# Side-chain replacements in a nanobody against UPF0237 protein N3C_1854

The starting design was a 117-residue nanobody (VHH) modelled across the strands of UPF0237 protein N3C_1854 and against its C-terminal helix and tail.

Target sequence: MRAVITVIGKDKKGIIASVSSELSNCNINILDISQTILQEYFTMIMLVDLKEMNVNFDELIARLEAKGKELEVSIKAQHEDIFNSMHEI

Starting design: QLQLVESGGGLVQAGGSMRLSCAASGFAFMVGAGWHRQAPGKQRELVAKIFIKRTLLDDSVKGRFTISRDNTKNTVYLQMNSLKVEDTAVYYCAALLLGLEGFESYWGQGTQVTVSS

A model of the two together, with the target as the first chain:
């Protein structure tokens, strides 16, 4: 079971560290990361493995939303299946 | 304005090599891309795709084709080796771009690859 995590917001120090730490606290393994600056916005997309996640998916979403408010960035999570059906390539 | 530009197609002898390129213009992060092909009278089929750093190759091209990306050029490549007449097709790039308004998929106009015996 895998998910796609998207982070977008004004660039500032500590975004990657904070998001990665929150995922680690949920016992989530990060499989891939891609990050860039888009028109002065921090953008990051992660593929993560939920197999050993210690919270349910709704709680993961709630934790990431809370972290997003703290960092003033948008953090979203979607199951990989749903993501792929929405964005075919 | 966002555009995908495919390049690198043409005529090649069987056993030869060719590299296709798919470049995105504009201020959009290319998160993933796929190469599809359509031979005359056949349905379009997936050849290879890359998402973030993970790749998938169709069984018919494994060991012969390689997909890769260069984020500094916002470009994805399809390296085609040991080409066969059966690889003759129009090759299309499809890309998933992340912009400020979210994700969007784009298709290129296609580039002809012709493999002669």
């Amino acid at each position: 079971m895998r998910a796609v995590i998207t982070v977008i917001g004004k660039d500032k120090k500590g975004i990657i560290a904070s998001v990665s730490s929150e995922l680690s606290n949920c016992n989530i393994n990060i499989l891939d990361i891609s990050q860039t600056i888009l028109q002065e916005y921090f953008t990051m997309i992660m593929l993560v493995d939920l197999k050993e996640m210690n919270v349910n998916f709704d709680e993961l979403i709630a934790r990431l939303e809370a972290k997003g408010k703290e960092l003033e960035v948008s953090i979203k999570a979607q199951h990989e299946d749903i993501f792929n059906s929405m964005h075919e390539i | 304005q966002l555009q995908l530009v495919e390049s690198g197609g043409g005529l090649v002898q069987a056993g030869g090599s060719m590299r296709l390129s798919c470049a995105a213009s504009g201020f959009a992060f290319m998160v993933g891309a796929g190469w599809h092909r359509q031979a005359p009278g056949k349905q379009r089929e997936l050849v290879a795709k890359i998402f973030i750093k993970r790749t998938l190759l169709d069984d018919s091209v494994k060991g012969r084709f390689t997909i890769s990306r260069d984020n500094t050029k916002n470009t994805v490549y399809l390296q085609m080796n040991s080409l066969k007449v059966e690889d003759t097709a129009v090759y299309y790039c499809a890309a998933l771009l992340l912009g400020l308004e979210g994700f969007e998929s784009y298709w290129g106009q296609g580039t002809q690859v012709t493999v002669s015996s």

Numbering is sequential along each chain, not an antibody scheme, and residues are the binder's unless marked as the target's. CDR1 lay against target Ser34, Thr36, Gln39 and Ile45, CDR2 covered the strands around target Asp32 and Leu47, and CDR3 reached target Phe83, His87 and Ile89. All structures and outcomes were computed, with nothing measured in a laboratory. Each variant was compared with its parent, the best design at that point.

## 1. L96R

The CDR3 replacement L96R was predicted to diminish binding. Leu96 had rested against target Phe83, His87 and Ile89. Arginine hydrogen-bonded to the backbone of target Ile82 but packed only against Phe83, suggesting that a charged side chain suited this largely nonpolar patch poorly.

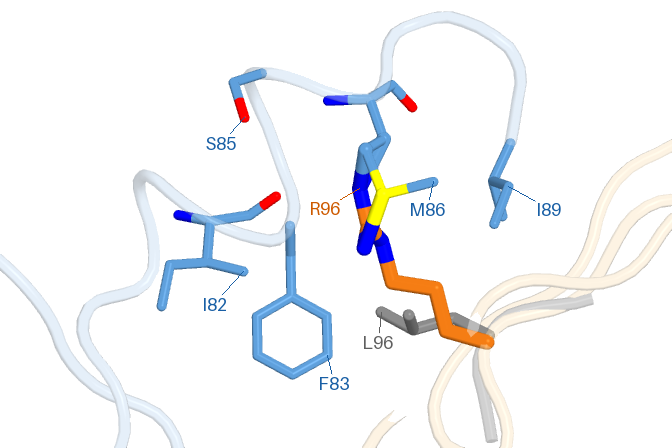
L96R near target Ile82, Phe83 and Ile89, with the old binder superposed on the new pose (old side chain gray, new orange, target residues blue). These views use one predicted model apiece and draw its polar contacts as dashes; the text counts only contacts that most of the models share.

## 2. F27M, F51W and G99Y

Together, F27M, F51W and G99Y, one in each CDR, left predicted affinity about unchanged, and the parent was retained. Trp51 met target Val4 and Phe83 as phenylalanine had, Met27 kept target Gln39 and added Leu38, and Tyr99 only grazed the surface.

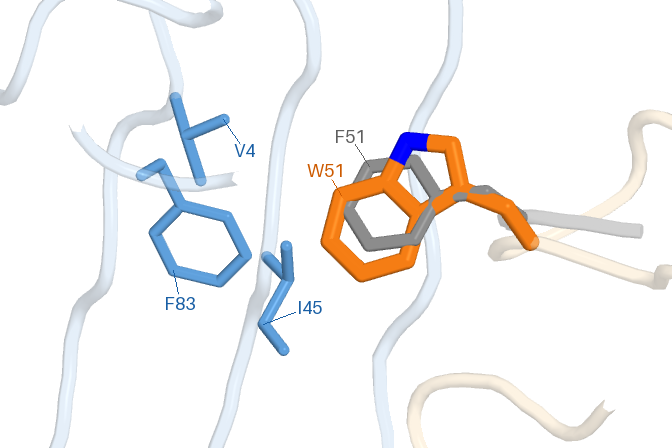
F51W beside target Val4, Ile45 and Phe83.

## 3. V31Y and S105N

The variant with V31Y in CDR1 and S105N in CDR3 was predicted to bind far worse. Val31 had touched target Ile45, and Ser105 had hydrogen-bonded to the backbone of target Glu88. The variant could not be placed reliably. Tyrosine may have been too bulky, but neither replacement was isolated.

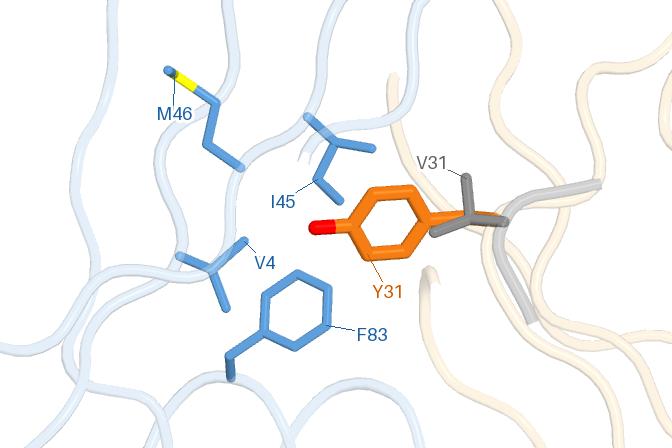
V31Y, superposed on the parent's pose, near target Val4, Ile45 and Phe83.

## 4. K53A and F103W

Predicted affinity was lower with K53A in CDR2 and F103W in CDR3. Ala53 made a backbone hydrogen bond to target Asp32. Trp103 gained target Val4, Thr6 and a hydrogen bond to Gln78 but left His87, while Phe51 lost target Phe83. The larger ring may have disturbed neighboring packing, although it was not tested alone.

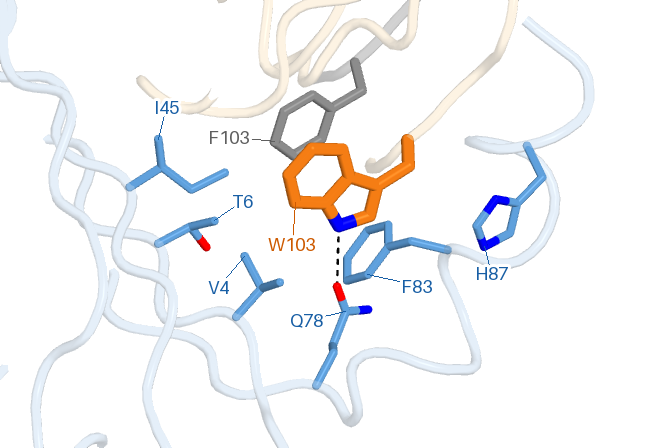
F103W among target Val4, Thr6, Gln78, Phe83 and His87.

## 5. I52N and L96M

Combining I52N in CDR2 with L96M in CDR3 was predicted to be very harmful, and no dependable pose emerged. Ile52 had nestled among target Asp32, Ile33, Ile45, Met46 and Leu47. A polar amide probably fitted that mostly hydrophobic surface badly, though Met96 may have contributed.

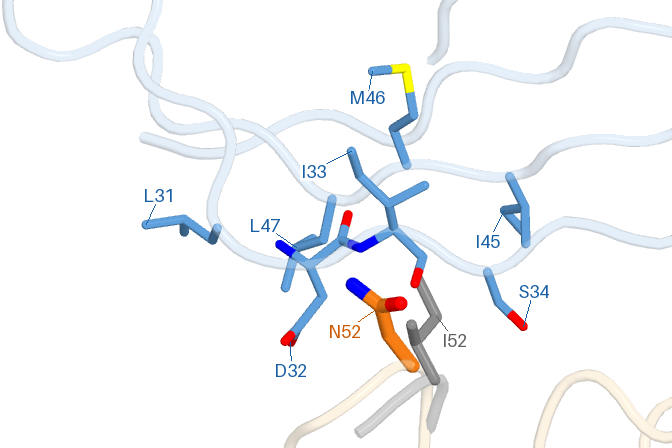
I52N, superposed on the parent's pose, near target Asp32, Ile33, Ile45 and Leu47.

## 6. R54I

R54I in CDR2 lowered predicted affinity. Arg54 had formed a salt bridge with target Asp32 and leaned on Leu47, whereas isoleucine hardly reached the target. Lys53 took over the bridge, apparently without compensating. Arginine thus seemed useful despite the nearby positive charge of target Arg2.

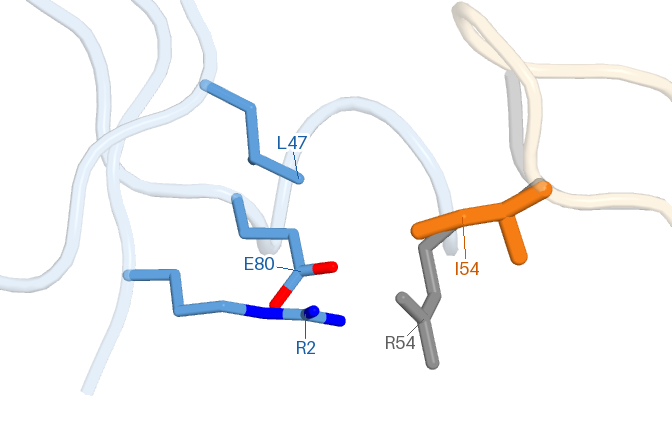
R54I near target Arg2, Leu47 and Glu80, with the old binder superposed on the new pose.

## 7. G99W

With G99W in CDR3, the nanobody was predicted to bind worse. Gly99 had skimmed target Ile8 and Leu38, and tryptophan found no stable partner. Leu100 lost target Tyr41 and Phe103 lost target Ile45, suggesting that the loop had shifted.

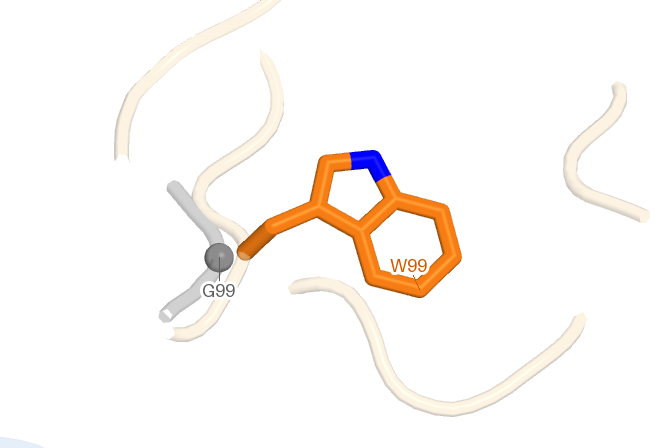
G99W, with the old binder superposed on the new pose and no target residue near enough to draw.

## 8. G32R

G32R in CDR1 was predicted to boost binding, and this variant became the parent. Glycine had scarcely reached target Ile89. Arginine lay against target Phe83 and Ile89 and hydrogen-bonded to Asn84 and the His87 backbone. Its long stem and polar tip apparently suited the helix and tail, outweighing the lost contact between Phe103 and target Ile45.

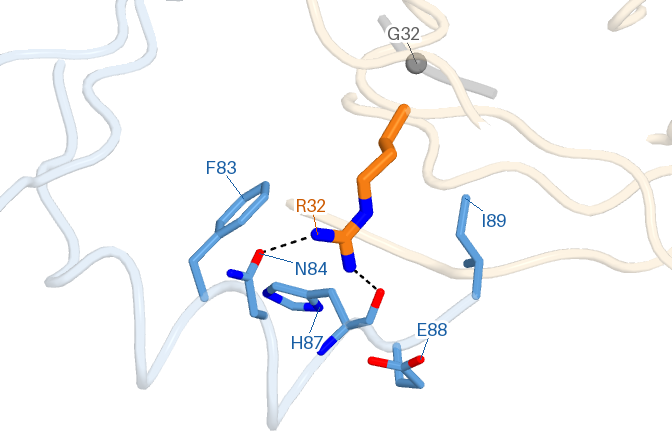
G32R beside target Phe83, Asn84, His87 and Ile89.

## 9. V31I, L96K and S105N

Predicted affinity was far lower after V31I, L96K and S105N. Ile31 exchanged target Ile45 for Phe83, Lys96 lost target His87, and Asn105 met target Ile89. Arg32 also lost its hydrogen bonds to target Asn84 and His87. Charge at position 96 was a plausible cause, given L96R, but was not isolated here.

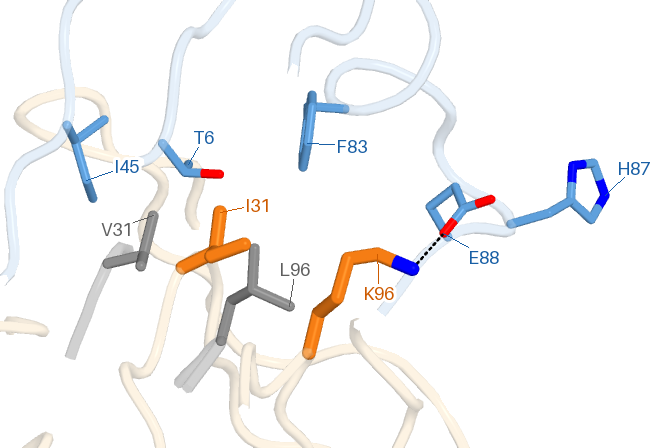
L96K and V31I near target Ile45, Phe83 and His87.

## 10. K53S and G99E

The pairing of K53S in CDR2 and G99E in CDR3 was predicted to be helpful, and both were carried forward. Lys53 had only brushed target Asp32, whereas serine hydrogen-bonded to it through both backbone and side chain. Glu99 stayed peripheral, near target Ile8. The contacts pointed toward serine, although the two effects were not separated.

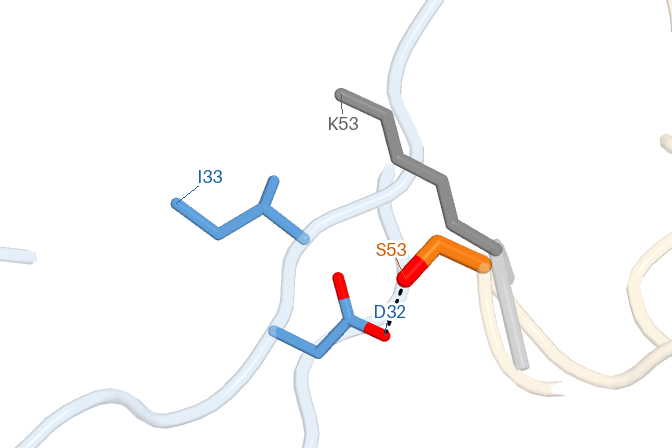
K53S beside target Asp32 and Ile33.

## 11. F103Y

F103Y in CDR3 was predicted to diminish binding. Tyrosine preserved the ring's packing against target Thr6, Phe83 and His87 and added a hydrogen bond to Thr6. The contacts did not explain the decline.

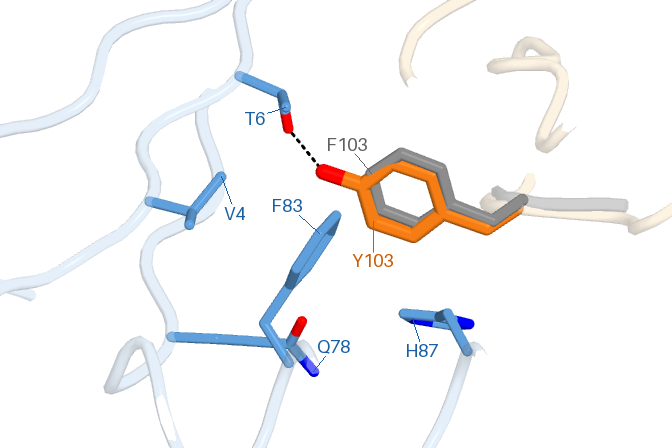
F103Y among target Thr6, Gln78, Phe83 and His87.

## 12. V31L and A33V

The CDR1 replacements V31L and A33V were predicted to be strongly harmful. Leu31 kept target Ile45 and added Phe83, while Val33 stayed marginal. Phe51, however, came away from target Val4, Ile45 and Phe83, so the added CDR1 bulk may have displaced it.

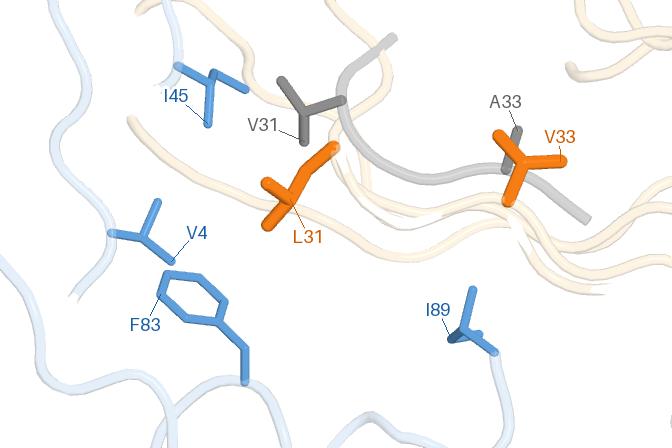
V31L and A33V near target Val4, Ile45, Phe83 and Ile89.

## 13. A28G, V31I and F103Y

The variant combining A28G, V31I and F103Y was predicted to bind better and became the parent. Ile31 spanned target Ile45 and Phe83, where valine had met only Ile45. Tyr103 again hydrogen-bonded to target Thr6, and Gly28, like alanine, hardly touched target Leu38. Since F103Y alone had been unfavorable, the gain presumably required one or both CDR1 replacements, perhaps through fuller packing or a freer backbone.

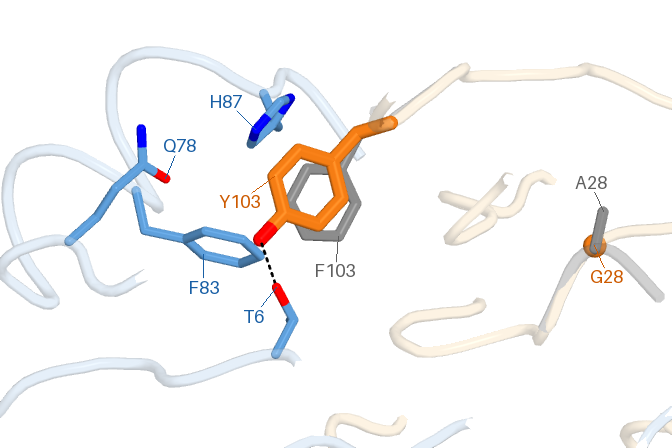
F103Y and A28G, with target Thr6, Gln78, Phe83 and His87.

## 14. F29Y, A94W and L98D

F29Y in CDR1, with A94W and L98D in CDR3, sharply lowered predicted affinity. Tyr29 gained target Ile45 but lost Ser34, Gln35 and Thr36. Trp94 reached target His87 as well as Ile89, while Arg32 lost contacts with both. Asp98 hydrogen-bonded to target Thr6 and formed a salt bridge with Lys76, but the new polar contacts apparently could not offset the disruption.

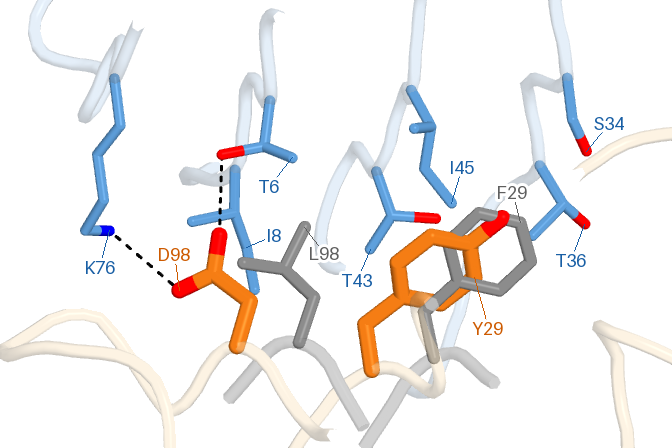
F29Y and L98D near target Thr6, Ile8, Thr43 and Lys76.

## 15. L98V and E99D

Shortening CDR3 side chains with L98V and E99D was predicted to diminish binding greatly. Val98 still met target Thr6 and Ile8, and Asp99 remained peripheral, so local contacts offered no explanation. Farther away, Phe27 lost target Ile8 and Leu38 and Phe29 lost target Ser34, hinting at a shift in CDR1.

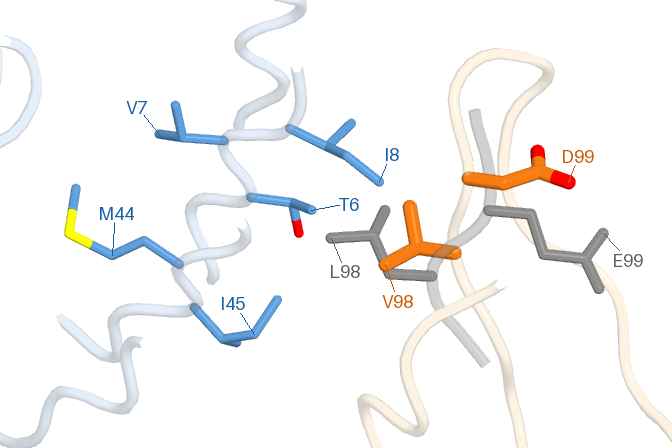
L98V and E99D near target Thr6, Ile8 and Ile45.

## 16. G34D

G34D in CDR1 was predicted to be harmful. Glycine had sat at the edge of target Ile89, and aspartate made no lasting contact. Arg32 lost target Phe83 and its bond to the His87 backbone, and Phe51 lost target Ile45. The added size or charge may have unsettled these residues.

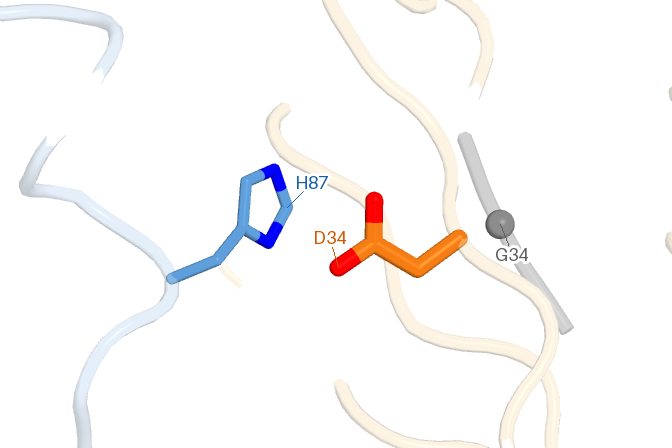
G34D near target His87.

## 17. R32S, I52L and E99T

Predicted affinity was lower with R32S, I52L and E99T. Ser32 lacked arginine's packing and hydrogen bonds along the target's helix and tail. Leu52 kept its neighbors except target Met46, and Thr99 stayed marginal. The result agreed with the benefit of G32R, without isolating position 32.

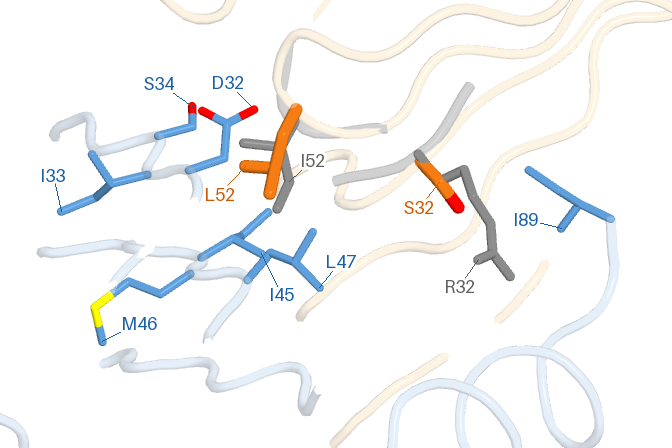
I52L and R32S with target Asp32, Ile45, Met46, Leu47 and Ile89.

## 18. L96H

The L96H variant was predicted to bind far worse. Histidine kept leucine's contacts with target Phe83 and His87 and hydrogen-bonded to the His87 backbone. Arg32 lost its own bond to that backbone, and Tyr103 switched its hydrogen bond from target Thr6 to Gln78. The polar ring may have competed with Arg32.

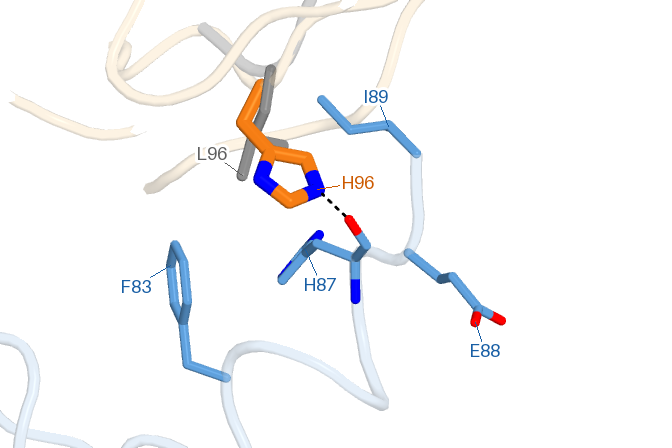
L96H beside target Phe83, His87, Glu88 and Ile89.

## The final design and the target's preferences

Variant 13 was the best overall, carrying A28G, V31I, G32R, K53S, G99E and F103Y. It was predicted to bind far better than the starting design, and its interface was modelled with confidence.

Final design: QLQLVESGGGLVQAGGSMRLSCAASGFGFMIRAGWHRQAPGKQRELVAKIFISRTLLDDSVKGRFTISRDNTKNTVYLQMNSLKVEDTAVYYCAALLLELEGYESYWGQGTQVTVSS

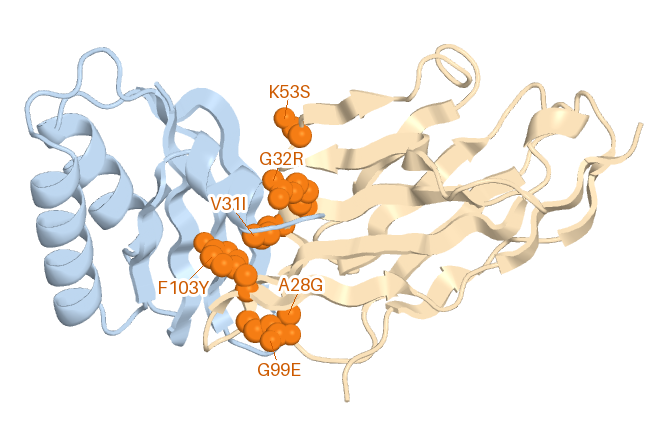
The final complex, with the target pale blue, the binder pale orange and side chains that differ from the start as orange spheres.

The predictions favored broad hydrophobic coverage of the target's strands and of its Phe83. Aromatic Phe27 and Phe29 lay around target Leu38, while Leu98 and Leu100 met target Ile8. Branched Ile31 and Ile52 and aromatic Phe51 covered target Ile45. Target Phe83 and His87 were best served by Leu96 and an aromatic ring at 103, with tyrosine favored only alongside A28G and V31I.

The favored polar residues had specific partners: a long arginine at 32 for target Asn84 and the tail backbone, and Ser53 (introduced with Glu99) and Arg54 for target Asp32. The predictions argued against charged or polar residues at 96, aspartate at 34, tryptophan at 99 and isoleucine at 54. Less directly, combined replacements cautioned against asparagine at 52, leucine or tyrosine at 31, and replacing Leu98. A new hydrogen bond or salt bridge was generally not favored when established contacts were lost with it.